Mutating a minibinder against a beta/gamma crystallin domain protein

The target is the beta/gamma crystallin 'Greek key' domain-containing protein from Polyangium jinanense.

Target sequence: MKAGWMGLVACSALGFAAQAQAQTCAYMFQGVNFGGEVLEVQDGDQVPAMGSWNNRVSSVKVAEKCELYVFDAVSYLGEDNRLGAPEIPDLGPWKNRISSYYCICSPGRARD

Starting binder sequence: GDGETDEDEEERSEFIARFAAMLDKAFESGRLSRSTQRELFRLYLRFKRRLREDREGGGEDSFEYYREEFLEIIRSAQ

Predicted complex (target, then binder):
């Protein structure tokens, strides 16, 4: 309808795609129910090791049209999971297990 | 189970680690577009799923097939 295409009309008739900044892909929280410290994850972030956040994420919010892939070992090894729900207030079996991740959003026009 | 052994599981894990290392090296180059990086990452995930579903042997044939796809994507992006 008017959703996916409208956001770009205001900029310019040419070269507008080159002006986009990385968008927020997800938020990770150290506490359940979106509590505690927060980490903002940008579109395209490839994080093979989480440093002080390793094994400390308990809840997440994933932006619309974005996919957050999480792994329970560094370097994208181990078990993987795709977190697609917009809000996961308790990661459950994945609580305190995330050791690497990749977050990617769909382009504003192209899906797939 | 059937057609799966401890040696086969270990070998599959080693191939996954080798593929992940290839992925890391490619990303560290800094020369790949966002689209190419996404394509390589998704190829890696397909490879992991293939090894998990196809438990015939240690995964060498699958690794070679997906490695060639990986290299093709790299060549096409250069």
């Amino acid at each position: 309808m008017k959703a996916g295409w409208m956001g770009l009309v205001a900029c310019s008739a040419l070269g507008f795609a080159a002006q986009a900044q990385a968008q927020t892909c997800a938020y990770m929280f150290q506490g359940v129910n979106f509590g505690g410290e927060v980490l903002e994850v940008q579109d395209g972030d490839q994080v093979p090791a989480m440093g002080s956040w390793n094994n400390r994420v308990s809840s997440v919010k994933v932006a619309e049209k974005c996919e957050l892939y999480v792994f329970d070992a560094v370097s994208y090894l181990g078990e993987d999971n795709r977190l697609g729900a917009p809000e996961i207030p308790d990661l459950g079996p994945w609580k305190n297990r995330i050791s690497s991740y990749y977050c990617i959003c769909s382009p504003g026009r192209a899906r797939d | 189970g059937d057609g799966e052994t401890d040696e086969d599981e270990e070998e599959r894990s080693e191939f996954i680690a080798r593929f992940a290392a290839m992925l890391d090296k490619a990303f560290e180059s800094g020369r790949l577009s966002r689209s190419t990086q996404r394509e390589l990452f998704r190829l890696y995930l397909r490879f992991k799923r293939r090894l998990r579903e196809d438990r015939e042997g240690g995964g060498e044939d699958s690794f070679e097939y997906y490695r060639e796809e990986f290299l093709e994507i790299i060549r096409s992006a250069q």

Structures and binding effects alike come from computer modelling rather than experiment.

1. What does L45S/K48M do to the starting binder, the first parent? Prediction: The design scores far below the parent. In the parent's second helix, L45 rests against target Y69 and F71, while K48 forms a salt bridge with target D80 and a hydrogen bond to the backbone of target G78. The mutant cannot be placed reliably on the target. Losing either the hydrophobic bulk or the positive charge could be responsible.

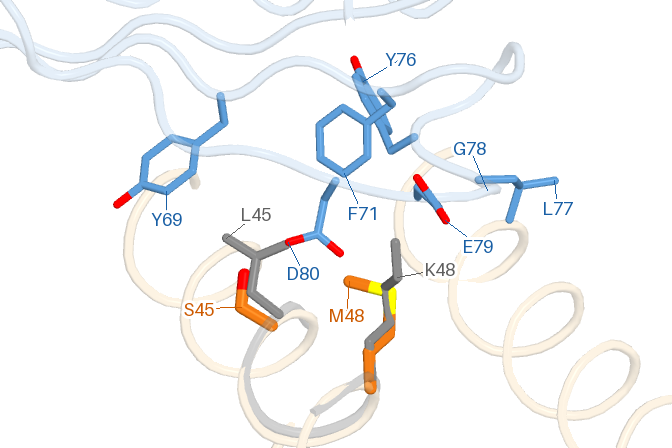
L45S/K48M laid onto the parent's pose near target Y69, F71 and D80, with old side chains gray, new ones orange and target residues blue. In every panel, a dashed line is a polar contact in that particular model; the text counts only contacts that most of the models share.

2. How does F27M, in the binder's first helix, fare? Prediction: It scores level with the parent and is not kept. Methionine lies against target Q46 just as phenylalanine does, so this contact does not appear to need a ring.

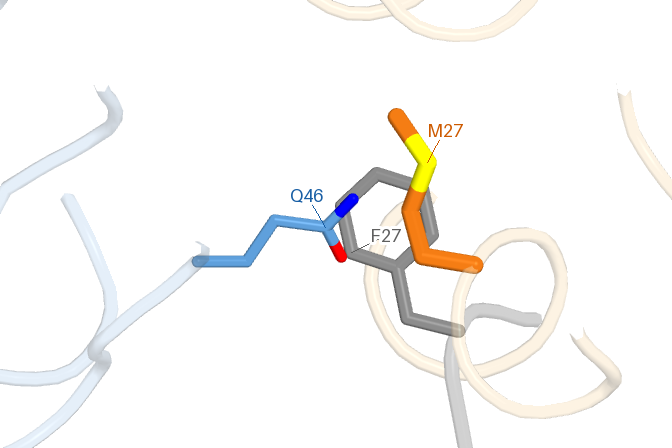
F27M beside target Q46.

3. What happens with Q37V in the second helix? Prediction: Computed binding is essentially unchanged, and the parent stays. A hydrogen bond to target Q46 gives way to packing against the same residue, suggesting that the bond is replaceable.

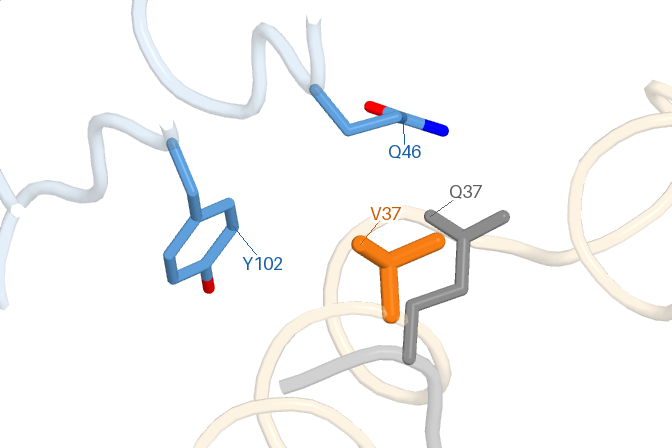
Q37V with target Q46 and Y102.

4. Does R42Q/L45K help or hurt? Prediction: The pair is expected to hurt badly. Glutamine lacks the charge that pairs binder R42 with target E67, and lysine puts a charge where binder L45 covers target Y69 and F71. No dependable binding arrangement emerges. As in design 1, losing leucine from this aromatic surface is a plausible cause, though it is not tested alone.

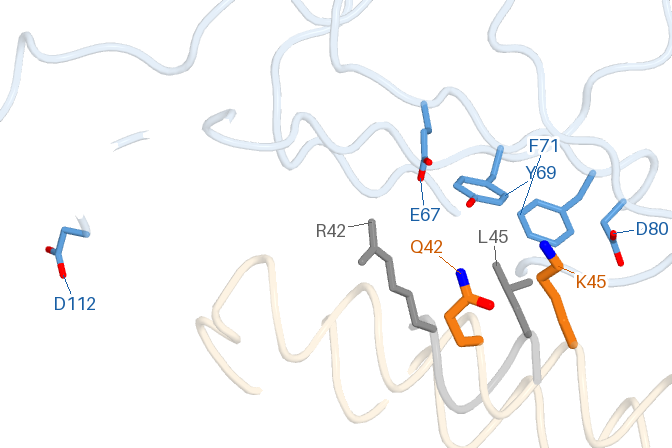
R42Q/L45K with target E67, Y69, F71 and D80.

5. What is the effect of K48E? Prediction: Modelled binding is much weaker, and the binder's placement becomes uncertain. Glutamate cannot donate lysine's hydrogen bond to the target G78 backbone, and it would probably repel target D80. This single mutation shows that position 48 matters, although it does not separate lost attraction from added repulsion.

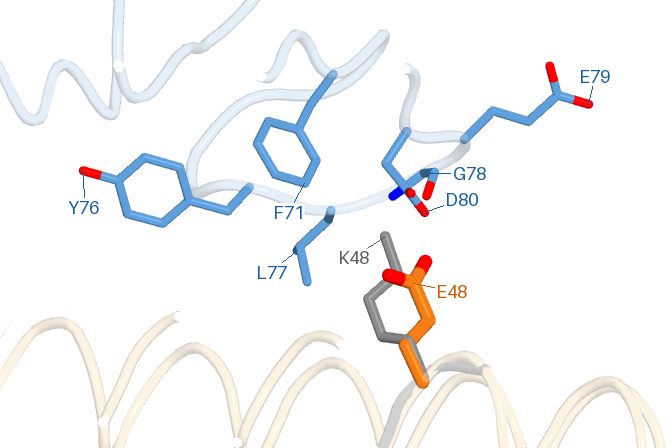
K48E laid onto the parent's pose near target G78, E79 and D80.

6. How does F27E/K48V compare with the parent? Prediction: It scores far below. The model finds no trustworthy complex. Valine can make neither of binder K48's polar contacts, so the loss may be costly even without repulsion. However, the new glutamate, replacing a ring that touches target Q46, may share the blame.

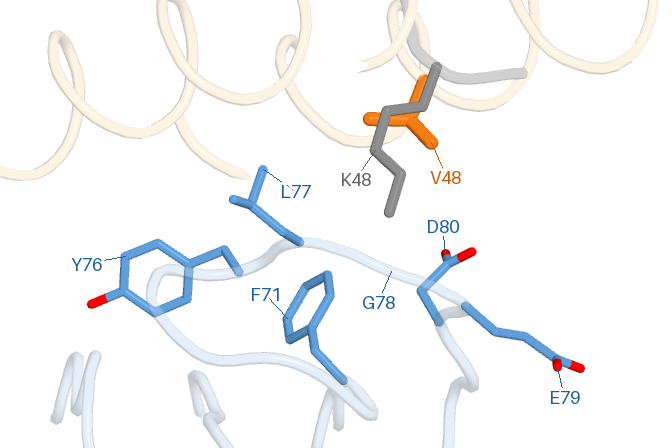
K48V near target G78, E79 and D80.

7. What follows from F41M/R49H, both in the second helix? Prediction: The pair is computed to be highly favorable, and this design becomes the parent. Binder M41 meets the same target rings as phenylalanine, F71, Y76 and Y102, and its flexible chain may fit them more easily. Binder H49 touches and hydrogen-bonds to target D80, whereas arginine had no lasting partner. Binder D24 and F27 also gain contact with target Y76, while binder R42 comes near the like-charged target R82. Either mutation, or both, could drive the gain.

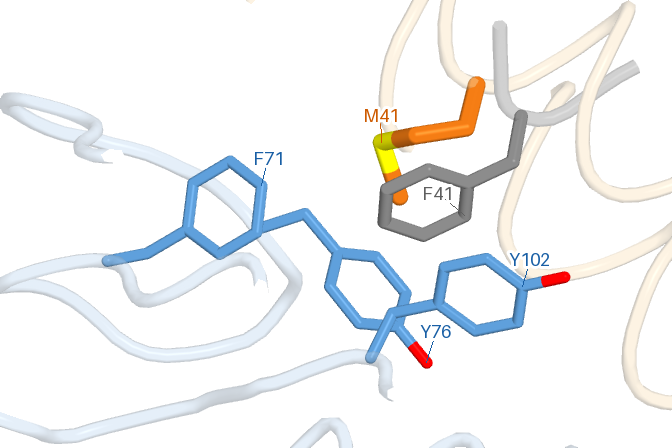
F41M with target F71, Y76 and Y102.

8. Where does F27M/L45Y land? Prediction: It scores below the new parent. Binder F27 now touches target Q46, Y76 and Y102, and methionine retains only Q46. Binder Y45 keeps leucine's partners, reaches target R82 and hydrogen-bonds to target D80. Despite further gains along the second helix, binder A20 and D24 lose target L77 and Y76, respectively. The first helix may be loosened by the missing ring or by the bulkier tyrosine; F27M alone was neutral, but in a different parent.

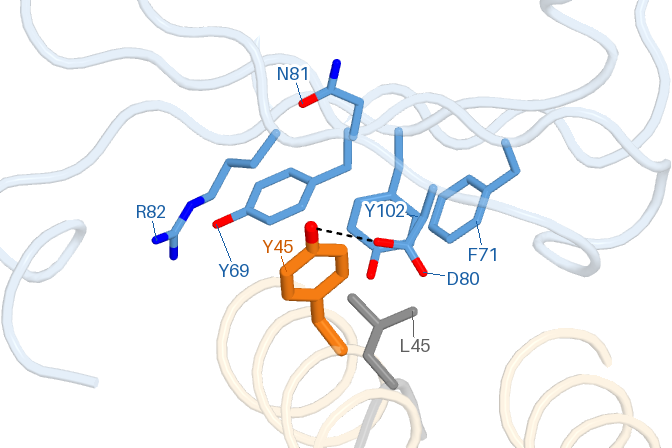
L45Y with target Y69, F71, D80 and R82.

9. What does Y44N/R52Q do? Prediction: It is computed to be very unfavorable, with no reliable bound structure. In the parent, Y44 lies against target Y76 and hydrogen-bonds to its backbone, while R52 bonds to the target G78 backbone and pairs with target E79. Asparagine is probably too short for the first role, and glutamine lacks the charge for the second. Their separate costs are unknown.

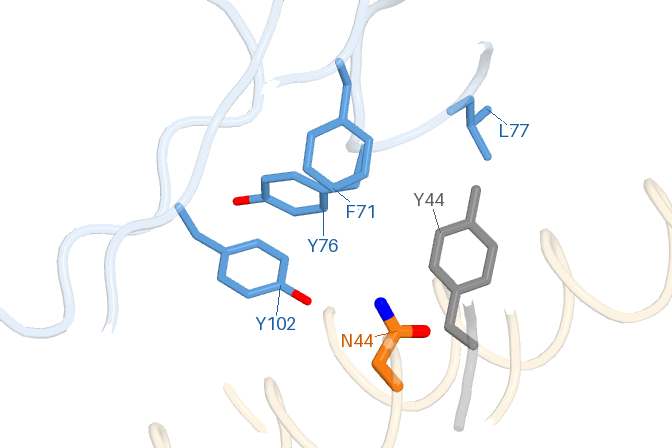
Y44N near target F71, Y76, L77 and Y102.

10. Is D24I, in the first helix, favorable or unfavorable? Prediction: Modelled binding is stronger, and the mutation is carried forward. Aspartate touches target Y76, whereas isoleucine covers both target S75 and Y76. A branched nonpolar side chain likely suits the tyrosine ring better than a carboxylate, which is costly to shield from water.

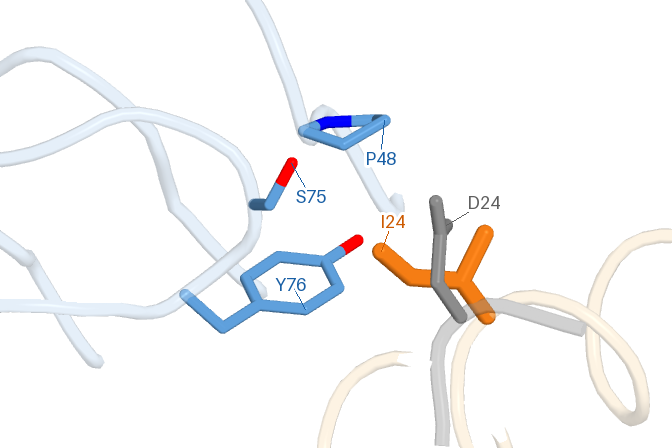
D24I with target P48, S75 and Y76.

11. How does the binder respond to L23A/F27Y? Prediction: The design scores far below the parent. Shortening binder L23 removes its contact with target Y76. Binder Y27 still meets target Q46 and Y76 but loses target Y102, and binder M41 parts from target F71. Packing around the target's aromatic patch seems to loosen, whether through the smaller alanine, the added hydroxyl or both.

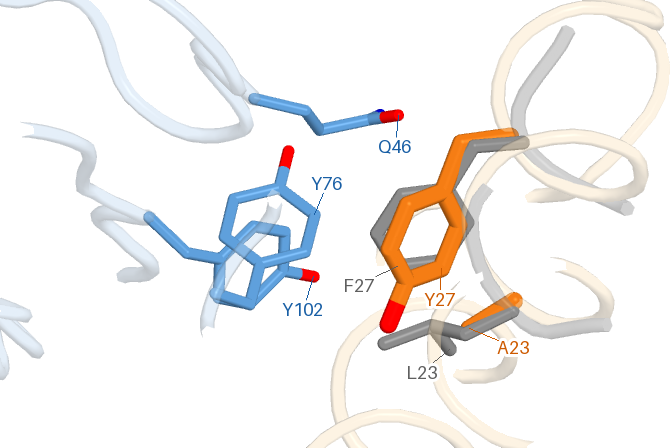
L23A/F27Y with target Q46, Y76 and Y102.

12. What about A20P/L23I? Prediction: These mutations are expected to hurt. Binder A20 grazes target S75 and L77, and binder L23 meets target Y76, but neither replacement holds a steady contact. Binder I24 also loses target S75, among other shifts. Proline may distort the first helix, and isoleucine, branching nearer the backbone, may lack leucine's reach.

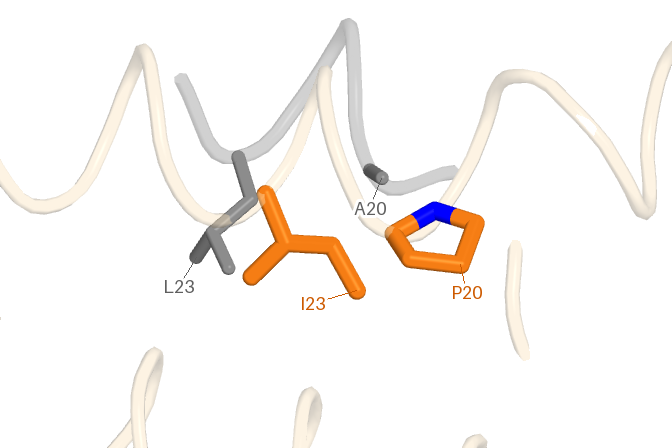
A20P/L23I, with the parent laid onto the new pose and no target residue close enough to draw.

13. Does F15Y change anything? Prediction: The effect is computed to be neutral, and the parent is retained. Neither ring at this first-helix position engages the target consistently, which probably explains the indifference.

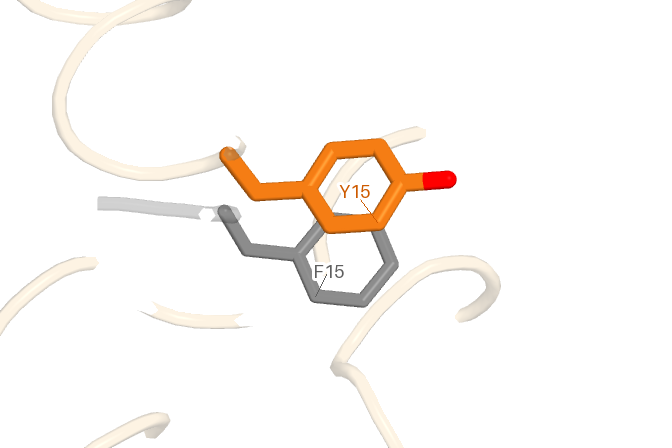
F15Y, with no target residue close enough to draw.

14. How does Y44L fare? Prediction: Computed binding is weaker. Leucine only brushes target Y76 and has no hydroxyl to bond with its backbone. Binder K48 picks up a bond to that backbone, while binder R52 loses its salt bridge with target E79. Tyrosine's combination of ring and hydroxyl appears useful here, consistent with design 9.

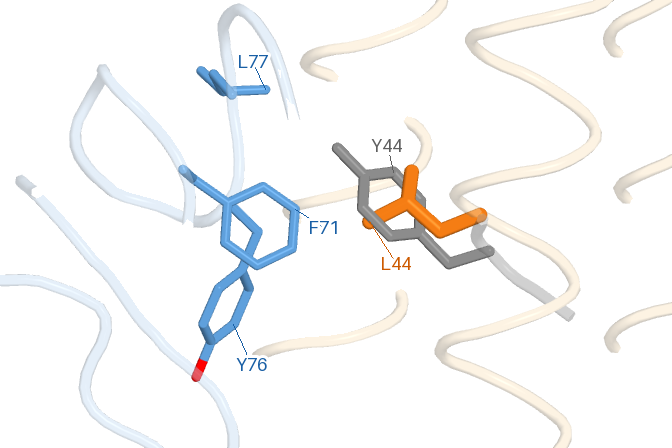
Y44L near target F71, Y76 and L77.

15. What is the result of Q37T/R42E? Prediction: The design scores above the parent and replaces it. Binder T37 trades glutamine's hydrogen bond to target Q46 for a hydrogen bond and packing with target Y102. Position 42 lies between opposite target charges: arginine pairs with E67, while glutamate pairs with R82 and remains near the like-charged E67. Both hydrogen-bond to target Y69. Elsewhere, binder I24 gains target P48 and binder R52 loses its bridge to target E79. The new contacts seem to outweigh the drawbacks, but neither mutation can be credited alone.

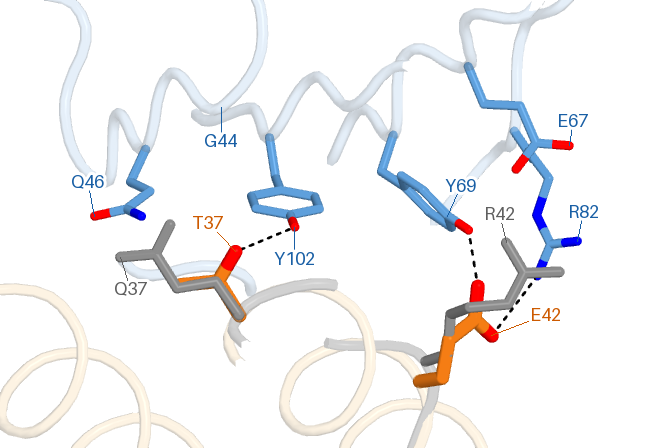
Q37T/R42E with target Q46, E67, Y69, R82 and Y102.

16. Does D2L/F27W help or hurt? Prediction: It scores about even with the parent and is not adopted. Binder position 2, in a loop, has no stable target partner either way. Binder W27 keeps phenylalanine's contacts with target Q46, Y76 and Y102. Binder A17 gains target L77, while binder L23 and I24 lose target Y76 and P48, respectively, changes that may offset each other.

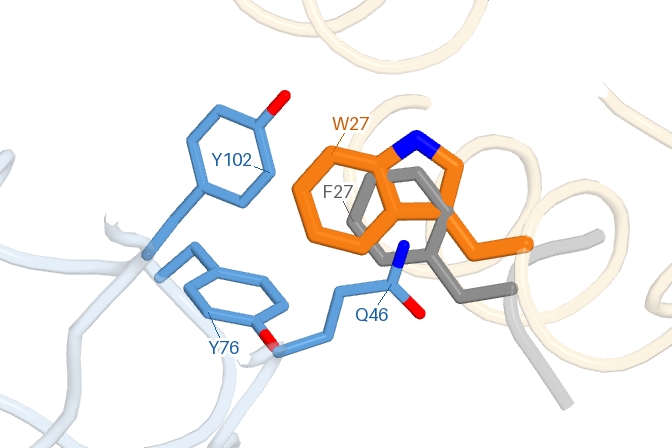
F27W with target Q46, Y76 and Y102.

The best overall is design 15, which carries D24I/Q37T/F41M/R42E/R49H. Its predicted binding is much stronger than the starting binder's, and its interface is modelled with confidence.

Final binder sequence: GDGETDEDEEERSEFIARFAAMLIKAFESGRLSRSTTRELMELYLRFKHRLREDREGGGEDSFEYYREEFLEIIRSAQ

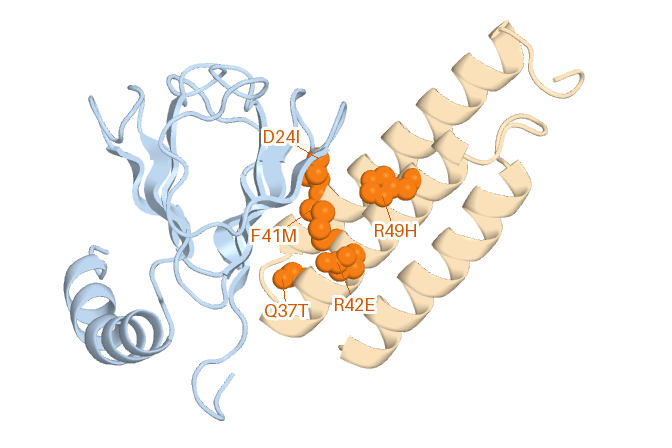
The final complex, with the target pale blue, the binder pale orange and side chains that differ from the start as orange spheres.

The predictions favor a binder that covers the target's aromatic surface of Y69, F71, Y76 and Y102 with largely nonpolar side chains. On the first helix, that means L23, I24 and a ring such as F27 gathered around target Y76. On the second, it means L45 over target Y69 and F71, and Y44 bonded to the target Y76 backbone. Flexible binder M41 is favored together with H49, which hydrogen-bonds to target D80.

Around this patch, the predictions favor a positive binder K48 facing target D80 and the G78 backbone, and binder T37 together with E42, facing target Y102 and R82. They disfavor an acid at binder position 48 and leucine at 44. Paired mutations also suggest, less directly, avoiding uncharged residues at 48, serine, lysine or tyrosine at 45, alanine or isoleucine at 23, and proline at 20.